# Mutating a minibinder against a Treponema PIN toxin

A phenylalanine set between two acidic residues marked one part of the binding site on toxin PIN from Treponema. The target sequence, possibly a single domain of the protein, was: MVLLIDTNVIIDVAIKRTPFYEDSKKIFDYCSSKRVNGIIAAHSITNLWYIMRKQYTTEQRRKFVSALFDYFEISSLNKDKLLAAIQRDNFSDFEDCLQDECAAAVHADFIITRDKNDFKNSKIKALLPGEALKILF

The starting design, a 90-residue minibinder, was: QKKPLAGLSPKEREQELKRQAFYAWFEGGRGPVKAQQAESEEDVFERKMMSFNNQIAFVRAEGDGEEDKRLVALLQKFKEKVARRYRARQ

Structure prediction before any mutation:
Amino acid sequence: MVLLIDTNVIIDVAIKRTPFYEDSKKIFDYCSSKRVNGIIAAHSITNLWYIMRKQYTTEQRRKFVSALFDYFEISSLNKDKLLAAIQRDNFSDFEDCLQDECAAAVHADFIITRDKNDFKNSKIKALLPGEALKILF
Amino acid sequence: QKKPLAGLSPKEREQELKRQAFYAWFEGGRGPVKAQQAESEEDVFERKMMSFNNQIAFVRAEGDGEEDKRLVALLQKFKEKVARRYRARQ
């Protein structure tokens, strides 16, 4: 089973954000144990690096990001994904559209997101972390 | 989070030990602290601008042909649209 993990779900784990942390961490744990093939988009890494600056030292950020490369497959940026995403007008956020293109490129079974409405027009079906835990595990 | 180590290949055992070390750190007293505040609108805006800049830099590194220039222009247009929306809310 292949899941694309939305940037916000990884952020919620990294910053231990209540109330989302519990379910998001369970999804993270399934990916880290390789019970699921977890995919994150390359641009999620740079978003995460910026956000972590407030709670993490540089060494701690390196440690967390290094773990992400161990636990997740990174969907690389390419021009085809950028062109496809930029030409779609049914997403409110370009980066969410780009994540959907990344998910489609790896044939992900689902996108795991805290904000299903942001993915209402996605090619790959979106689930909340709690829905995924209930339905898939 | 711990898996039994018995029956794992040398590579699987190394990966599991690294995972256990990560969780000991991440959840322990030397790990990162819980966020005190929600992400501000400014933080969201800044990381989106950084992402557009990274995407533009990527396309420019790939080439400088007409297709590449066109894609850069489109990305710049989206970046400015996001910036305009943010400024309108301030």

All structures and outcomes described here came from computation, and none was measured experimentally. Each variant was compared with its parent, the best design up to that point. Mutations always refer to the binder.

## p.Lys48Val/p.Leu71Ala

With p.Lys48Val/p.Leu71Ala, the target was predicted to find the binder a far looser partner. In the parent, Lys48 in helix 2 formed a salt bridge with target Asp93, and Leu71 in helix 3 rested against target Lys79, Leu82 and Leu83. The variant could not be placed reliably, so its contacts were unknown. Losing the charge, the hydrophobic bulk or both may have been responsible.

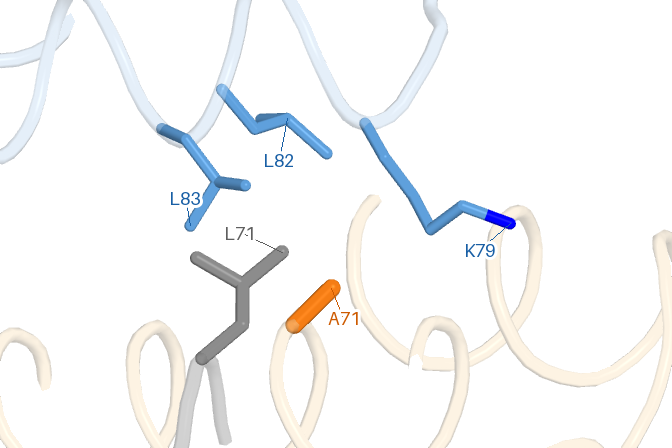
The p.Leu71Ala site with target Lys79, Leu82 and Leu83, with the old side chain gray, the new one orange and target residues blue. Throughout, dashed lines are the polar contacts of just the one model drawn; the text counts only contacts that most of the models share.

## p.Phe78Glu

The binder bearing p.Phe78Glu outperformed the parent in the predictions and replaced it. This helix 3 position lay against target Ile86 and Phe94 both before and after. Elsewhere, binder Glu27 and Glu46 lost packing with target Lys25 and Tyr50, respectively. These contacts did not explain the gain, though an aromatic ring was evidently dispensable here.

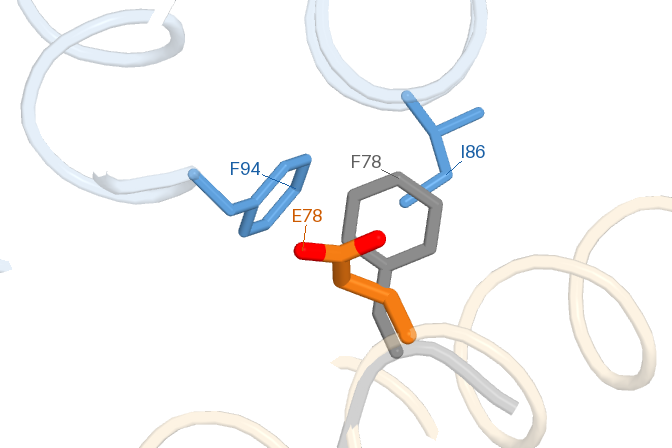
The p.Phe78Glu site beside target Ile86 and Phe94.

## p.Glu62Leu/p.Leu75Thr

When p.Glu62Leu/p.Leu75Thr was made, predicted binding fell sharply, and both mutations were dropped. Leu62 in helix 2 still touched target Lys79 but could no longer complement its charge. In helix 3, Leu75 had lain against target Phe94, whereas the shorter, polar threonine only grazed target Ile86. Either change could have accounted for the loss.

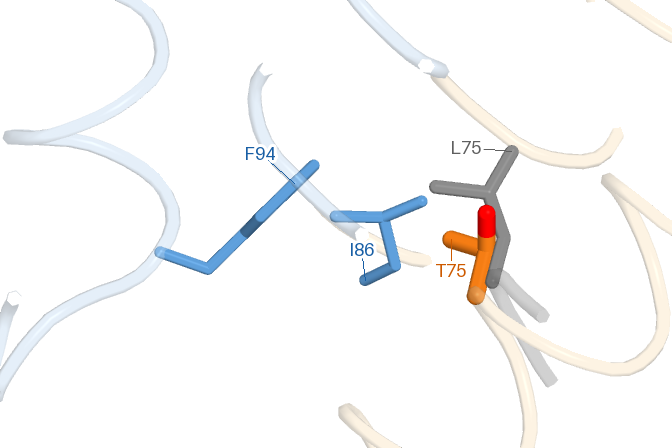
The p.Leu75Thr site with target Ile86 and Phe94.

## p.Pro32Lys/p.Ser51Tyr

There was reason to expect that p.Pro32Lys/p.Ser51Tyr weakened binding, so the parent stayed. Binder loop residue Pro32 had contacted target Tyr56 and hydrogen-bonded through its backbone to target Lys16, which the lysine merely brushed. In helix 2, Tyr51 traded serine's hydrogen bonds to target Asn47 and Glu95 for packing against target His43, Phe94 and Glu95. Losing proline's rigidity may have hurt, but the mutations were not tested separately.

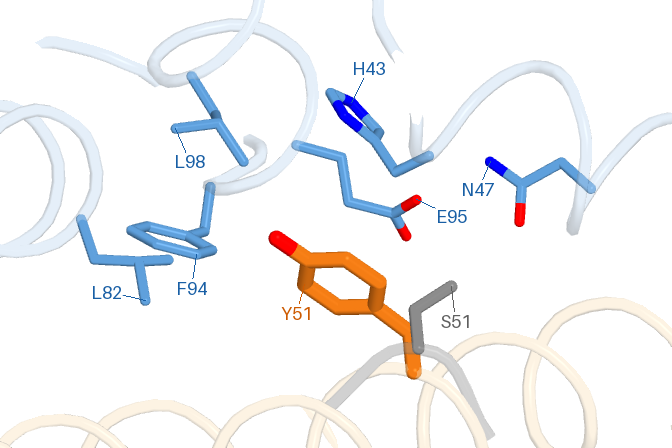
The p.Ser51Tyr site among target His43, Asn47, Phe94 and Glu95.

## p.Arg19Lys/p.Leu74Asn

Engineering in p.Arg19Lys/p.Leu74Asn gave the target a looser predicted partner, and the variant was discarded. Arg19 in helix 1 had hydrogen-bonded to target Ser32 and lain along target Ser32, Ser33 and Tyr71; lysine retained only Tyr71. Asn74 in helix 3 still met target Ile86, but a polar amide probably suited that hydrocarbon side chain less than leucine had.

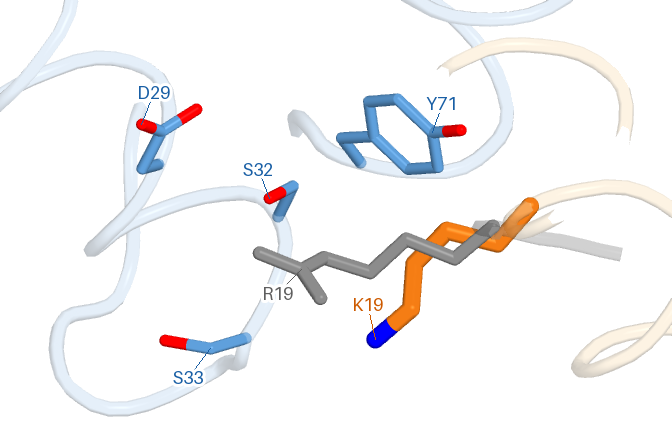
The p.Arg19Lys site near target Ser32, Ser33 and Tyr71.

## p.Trp25Phe

The binder bearing p.Trp25Phe underperformed the parent in the predictions and was set aside. Trp25 in helix 1 had spanned target Gln60 and Lys63, while phenylalanine reached only Lys63. Neighboring binder Phe26 also lost target Val13 and picked up target Tyr56. This single mutation suggested that the larger indole ring was needed to cover both long side chains.

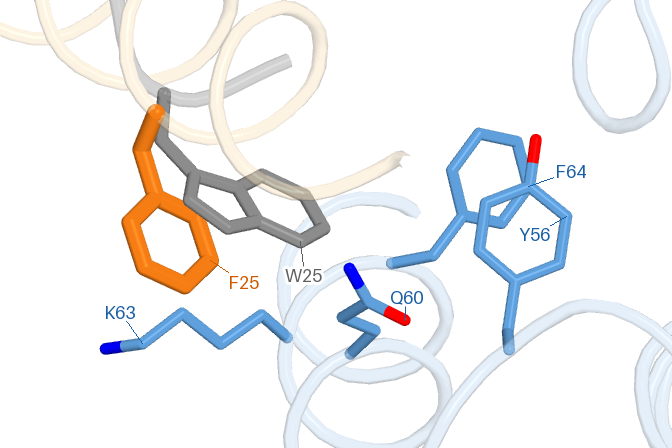
The p.Trp25Phe site with target Gln60 and Lys63.

## p.Asp43Glu

When p.Asp43Glu was made, predicted binding stayed put, and the parent was retained. Both acids at this helix 2 position formed salt bridges with target Arg53 and Lys54, and glutamate added packing against Lys54. These flexible basic partners apparently accommodated either length.

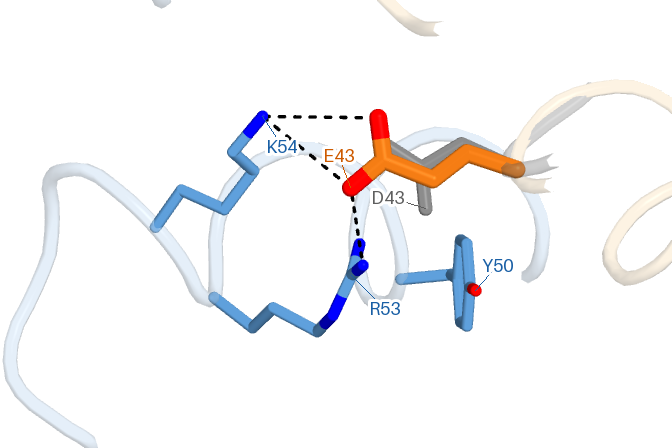
The p.Asp43Glu site facing target Arg53 and Lys54.

## p.Arg70Lys

There was reason to expect that p.Arg70Lys left binding about the same, so it was not kept. Arg70 in helix 3 had only skimmed target Leu83 and Gln87, and lysine made no consistent contact. Exchanging positive residues at the interface margin probably put little at stake.

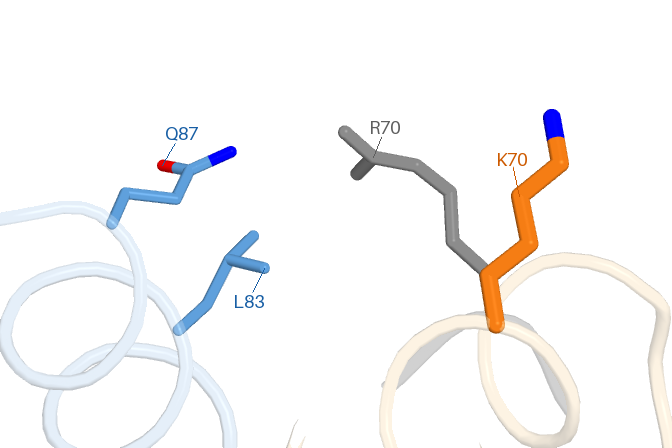
The p.Arg70Lys site near target Leu83 and Gln87.

## p.Arg19Tyr/p.Ser51Gln

With p.Arg19Tyr/p.Ser51Gln, the target was predicted to find an essentially unchanged partner, and the parent stood. Tyr19 lost arginine's hydrogen bond and its contact with target Ser33 but still lay against target Ser32 and Tyr71. Gln51 hydrogen-bonded to target Thr46, Asn47 and the His43 backbone, while only packing against target Glu95. The amide seemed to fit these polar surroundings, although a gain at one position could have masked a loss at the other.

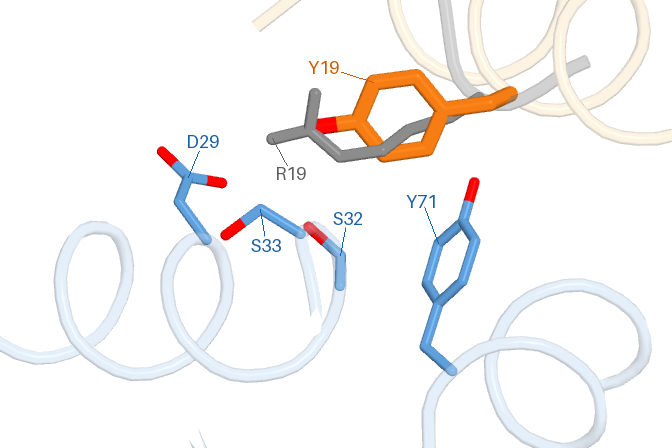
The p.Arg19Tyr site with target Ser32, Ser33 and Tyr71.

## p.Gln36Tyr/p.Glu39Gln

The binder bearing p.Gln36Tyr/p.Glu39Gln performed like the parent in the predictions and was not adopted. In the binder's loop, Gln36 had hardly reached target Arg17 and Thr18, whereas tyrosine leaned on target Ile15 and Arg17 and hydrogen-bonded to the latter. Gln39 preserved glutamate's contact with target Ile51. A richer set of contacts thus brought no net benefit.

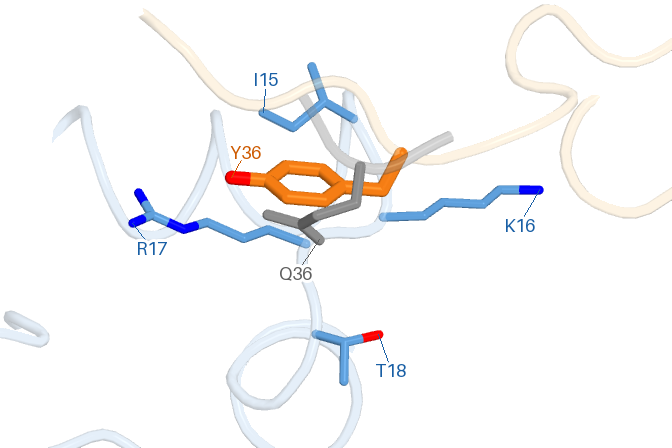
The p.Gln36Tyr site beside target Ile15, Arg17 and Thr18.

## p.Arg19Asn/p.Glu27Leu

When p.Arg19Asn/p.Glu27Leu was made, predicted binding went down, and the pair was dropped. Asn19 hydrogen-bonded to target Tyr71 but, like lysine earlier, lost target Ser32 and Ser33. Leu27 in helix 1 gave up glutamate's salt bridge with target Lys25, and binder Phe26 lost its backbone hydrogen bond to target Lys16. Both weaker variants at position 19 lacked the Ser32 contact that tyrosine kept, a suggestive pattern, though each carried a second mutation.

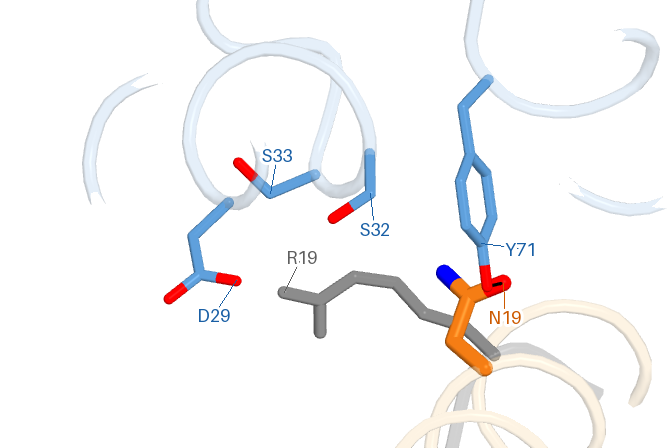
The p.Arg19Asn site near target Ser32, Ser33 and Tyr71.

## p.Gln36Asn/p.Gln55Thr

There was reason to expect that p.Gln36Asn/p.Gln55Thr made binding neither stronger nor weaker, and the parent remained. Asn36 lost glutamine's faint contacts with target Arg17 and Thr18. In helix 2, Thr55 touched target Leu82, just as glutamine had. Swapping one polar residue for another apparently mattered little at either position.

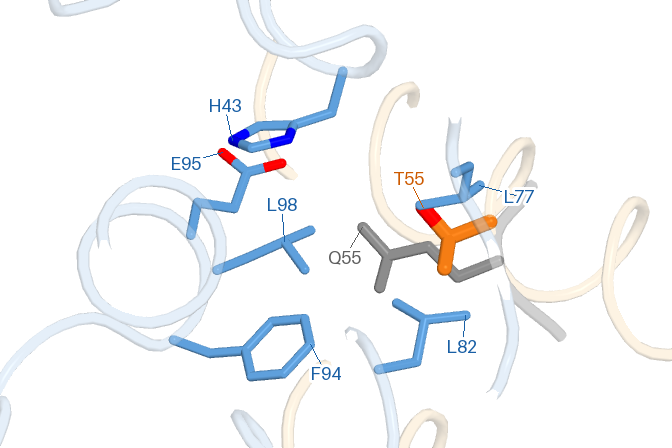
The p.Gln55Thr site with target Leu82 and surrounding His43, Leu77, Phe94, Glu95 and Leu98.

## p.Ala38Glu/p.Gln55Phe

Engineering in p.Ala38Glu/p.Gln55Phe gave the target a tighter predicted partner, and this variant became the parent. In the loop, Glu38 formed a salt bridge with target Arg17, which alanine had scarcely touched. Phe55 extended beyond target Leu82 to target His43, Leu77, Phe94, Glu95 and Leu98. The ring plausibly filled a largely hydrophobic pocket that glutamine and threonine had left open, but its contribution could not be separated from the salt bridge's.

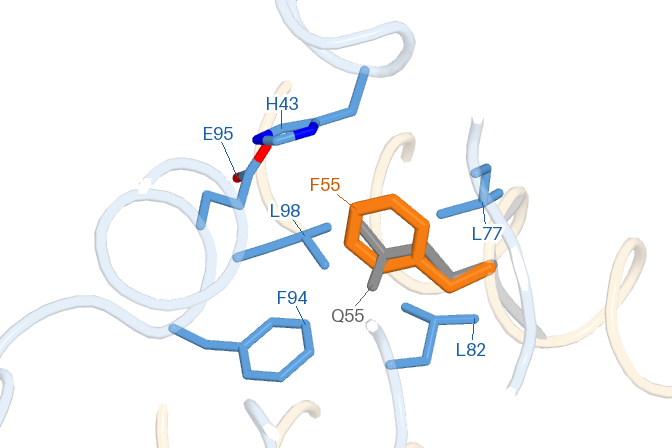
The p.Gln55Phe site among target His43, Leu77, Leu82, Phe94, Glu95 and Leu98.

## p.Lys3Leu/p.Arg47Gln

The binder bearing p.Lys3Leu/p.Arg47Gln matched the parent in the predictions and was not carried forward. Near the binder's N-terminus, Leu3 lost lysine's hydrogen bond to the backbone of target Ser33. In helix 2, Gln47 kept arginine's hydrogen bond to target Asn47 and contact with target Tyr50, lost target Ile51, and gained a hydrogen bond to target Glu95. A neutral amide seemed able to do much of arginine's work.

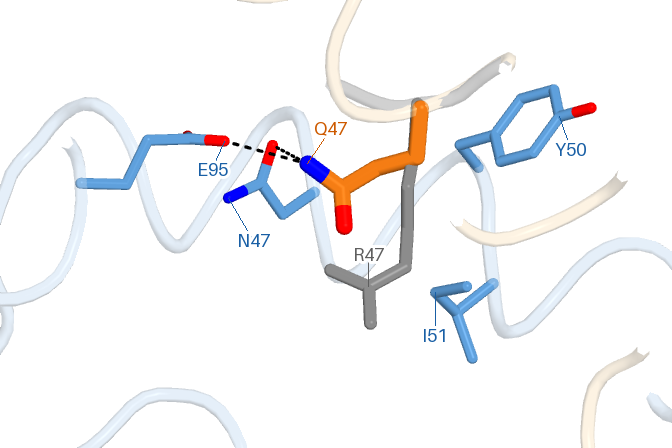
The p.Arg47Gln site with target Asn47, Tyr50, Ile51 and Glu95.

## p.Phe26Val

When p.Phe26Val was made, predicted binding went down, so phenylalanine stayed. Its ring in helix 1 had nestled among target Val13, Lys16, Tyr21 and Phe64. Valine preserved only the backbone hydrogen bond to Lys16. Since valine is also hydrophobic, the likely shortfall was size and reach.

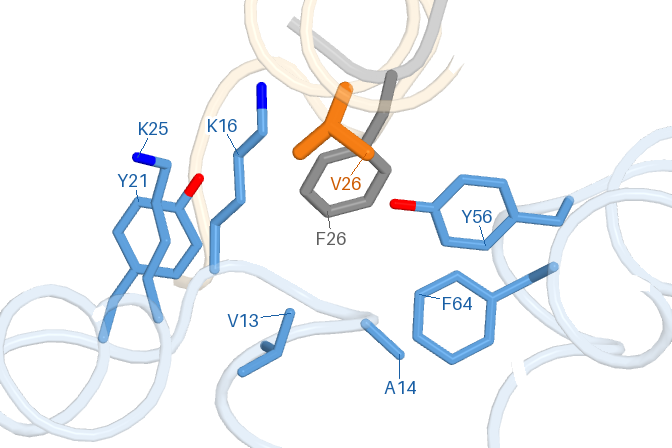
The p.Phe26Val site among target Val13, Lys16, Tyr21 and Phe64.

## p.Leu71Met/p.Glu78Arg

There was reason to expect that p.Leu71Met/p.Glu78Arg left binding much as it was, and neither mutation was kept. Met71 retained leucine's contacts with target Lys79, Leu82 and Leu83 and added target Ile86. Arg78 still lay against target Ile86 and Phe94, adding a salt bridge with target Asp89 and hydrogen bonds to the backbone of target Ile86 and Arg88. Unless the effects canceled, position 78 accepted a long side chain of either charge.

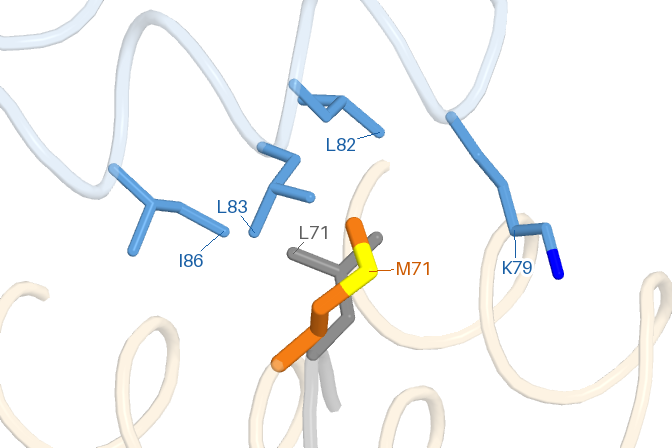
The p.Leu71Met site against target Lys79, Leu82, Leu83 and Ile86.

## p.Lys34Arg

With p.Lys34Arg, the target was predicted to find a roughly unchanged partner, and the parent was retained. Lys34 in the loop had lain against target Lys16 and hydrogen-bonded to target Thr18, whereas arginine only brushed target Ile15. Those lysine contacts therefore seemed to contribute little.

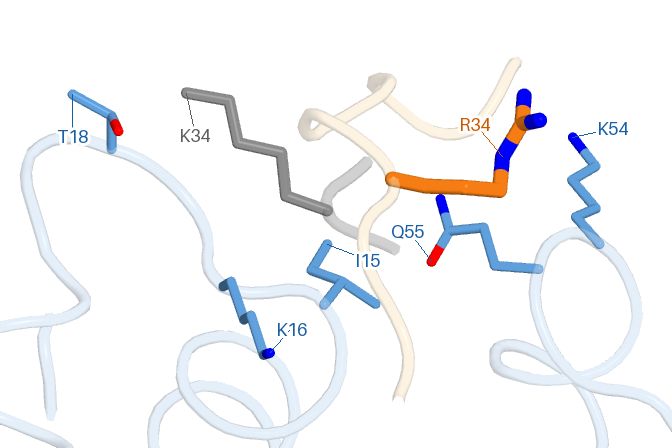
The p.Lys34Arg site near target Ile15, Lys16 and Thr18.

## The final design

The best design carried p.Ala38Glu/p.Gln55Phe/p.Phe78Glu. It was predicted to be far better than the starting design, and its interface was modelled with confidence. Its sequence was: QKKPLAGLSPKEREQELKRQAFYAWFEGGRGPVKAQQEESEEDVFERKMMSFNNFIAFVRAEGDGEEDKRLVALLQKEKEKVARRYRARQ

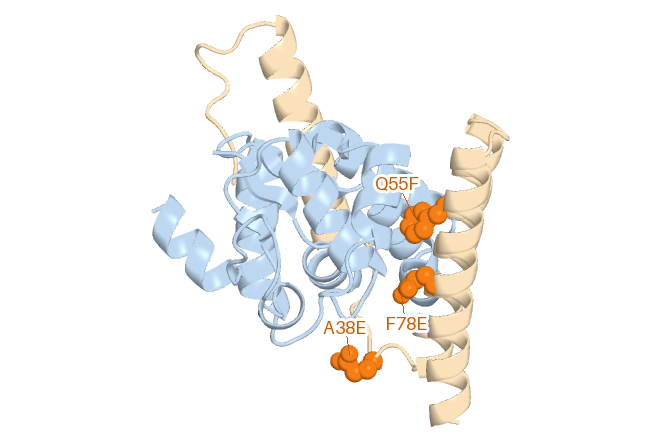
The whole final complex, with the target pale blue, the binder pale orange and side chains that differ from the start as orange spheres.

## What this target wanted

The predictions favored large aromatics on binder helix 1: Trp25 across target Gln60 and Lys63, and Phe26 against target Val13, Tyr21 and Phe64. Shrinking either was unfavorable on its own. Binder Phe22 and Tyr23 also contacted this face but were never mutated.

Around target Leu82, Ile86 and Phe94, the predictions favored phenylalanine at binder position 55, leucine or methionine at 71, and leucines at 74 and 75, although all this evidence came from paired mutations. Binder position 78 did better with glutamate than phenylalanine and appeared to tolerate arginine.

The preferred design also matched the target's charges, with binder Glu27, Glu38, an acid at 43 and Lys48 facing target Lys25, Arg17, Arg53 with Lys54, and Asp93, respectively. Binder position 19 appeared to suit arginine or tyrosine, both of which reached target Ser32, while positions 34, 36 and 70 were permissive.

The changes to avoid were smaller or more polar replacements for the favored aromatics and leucines and, less certainly, loss of binder Pro32, tyrosine at 51, or removal of the charges at 27, 48 and 62.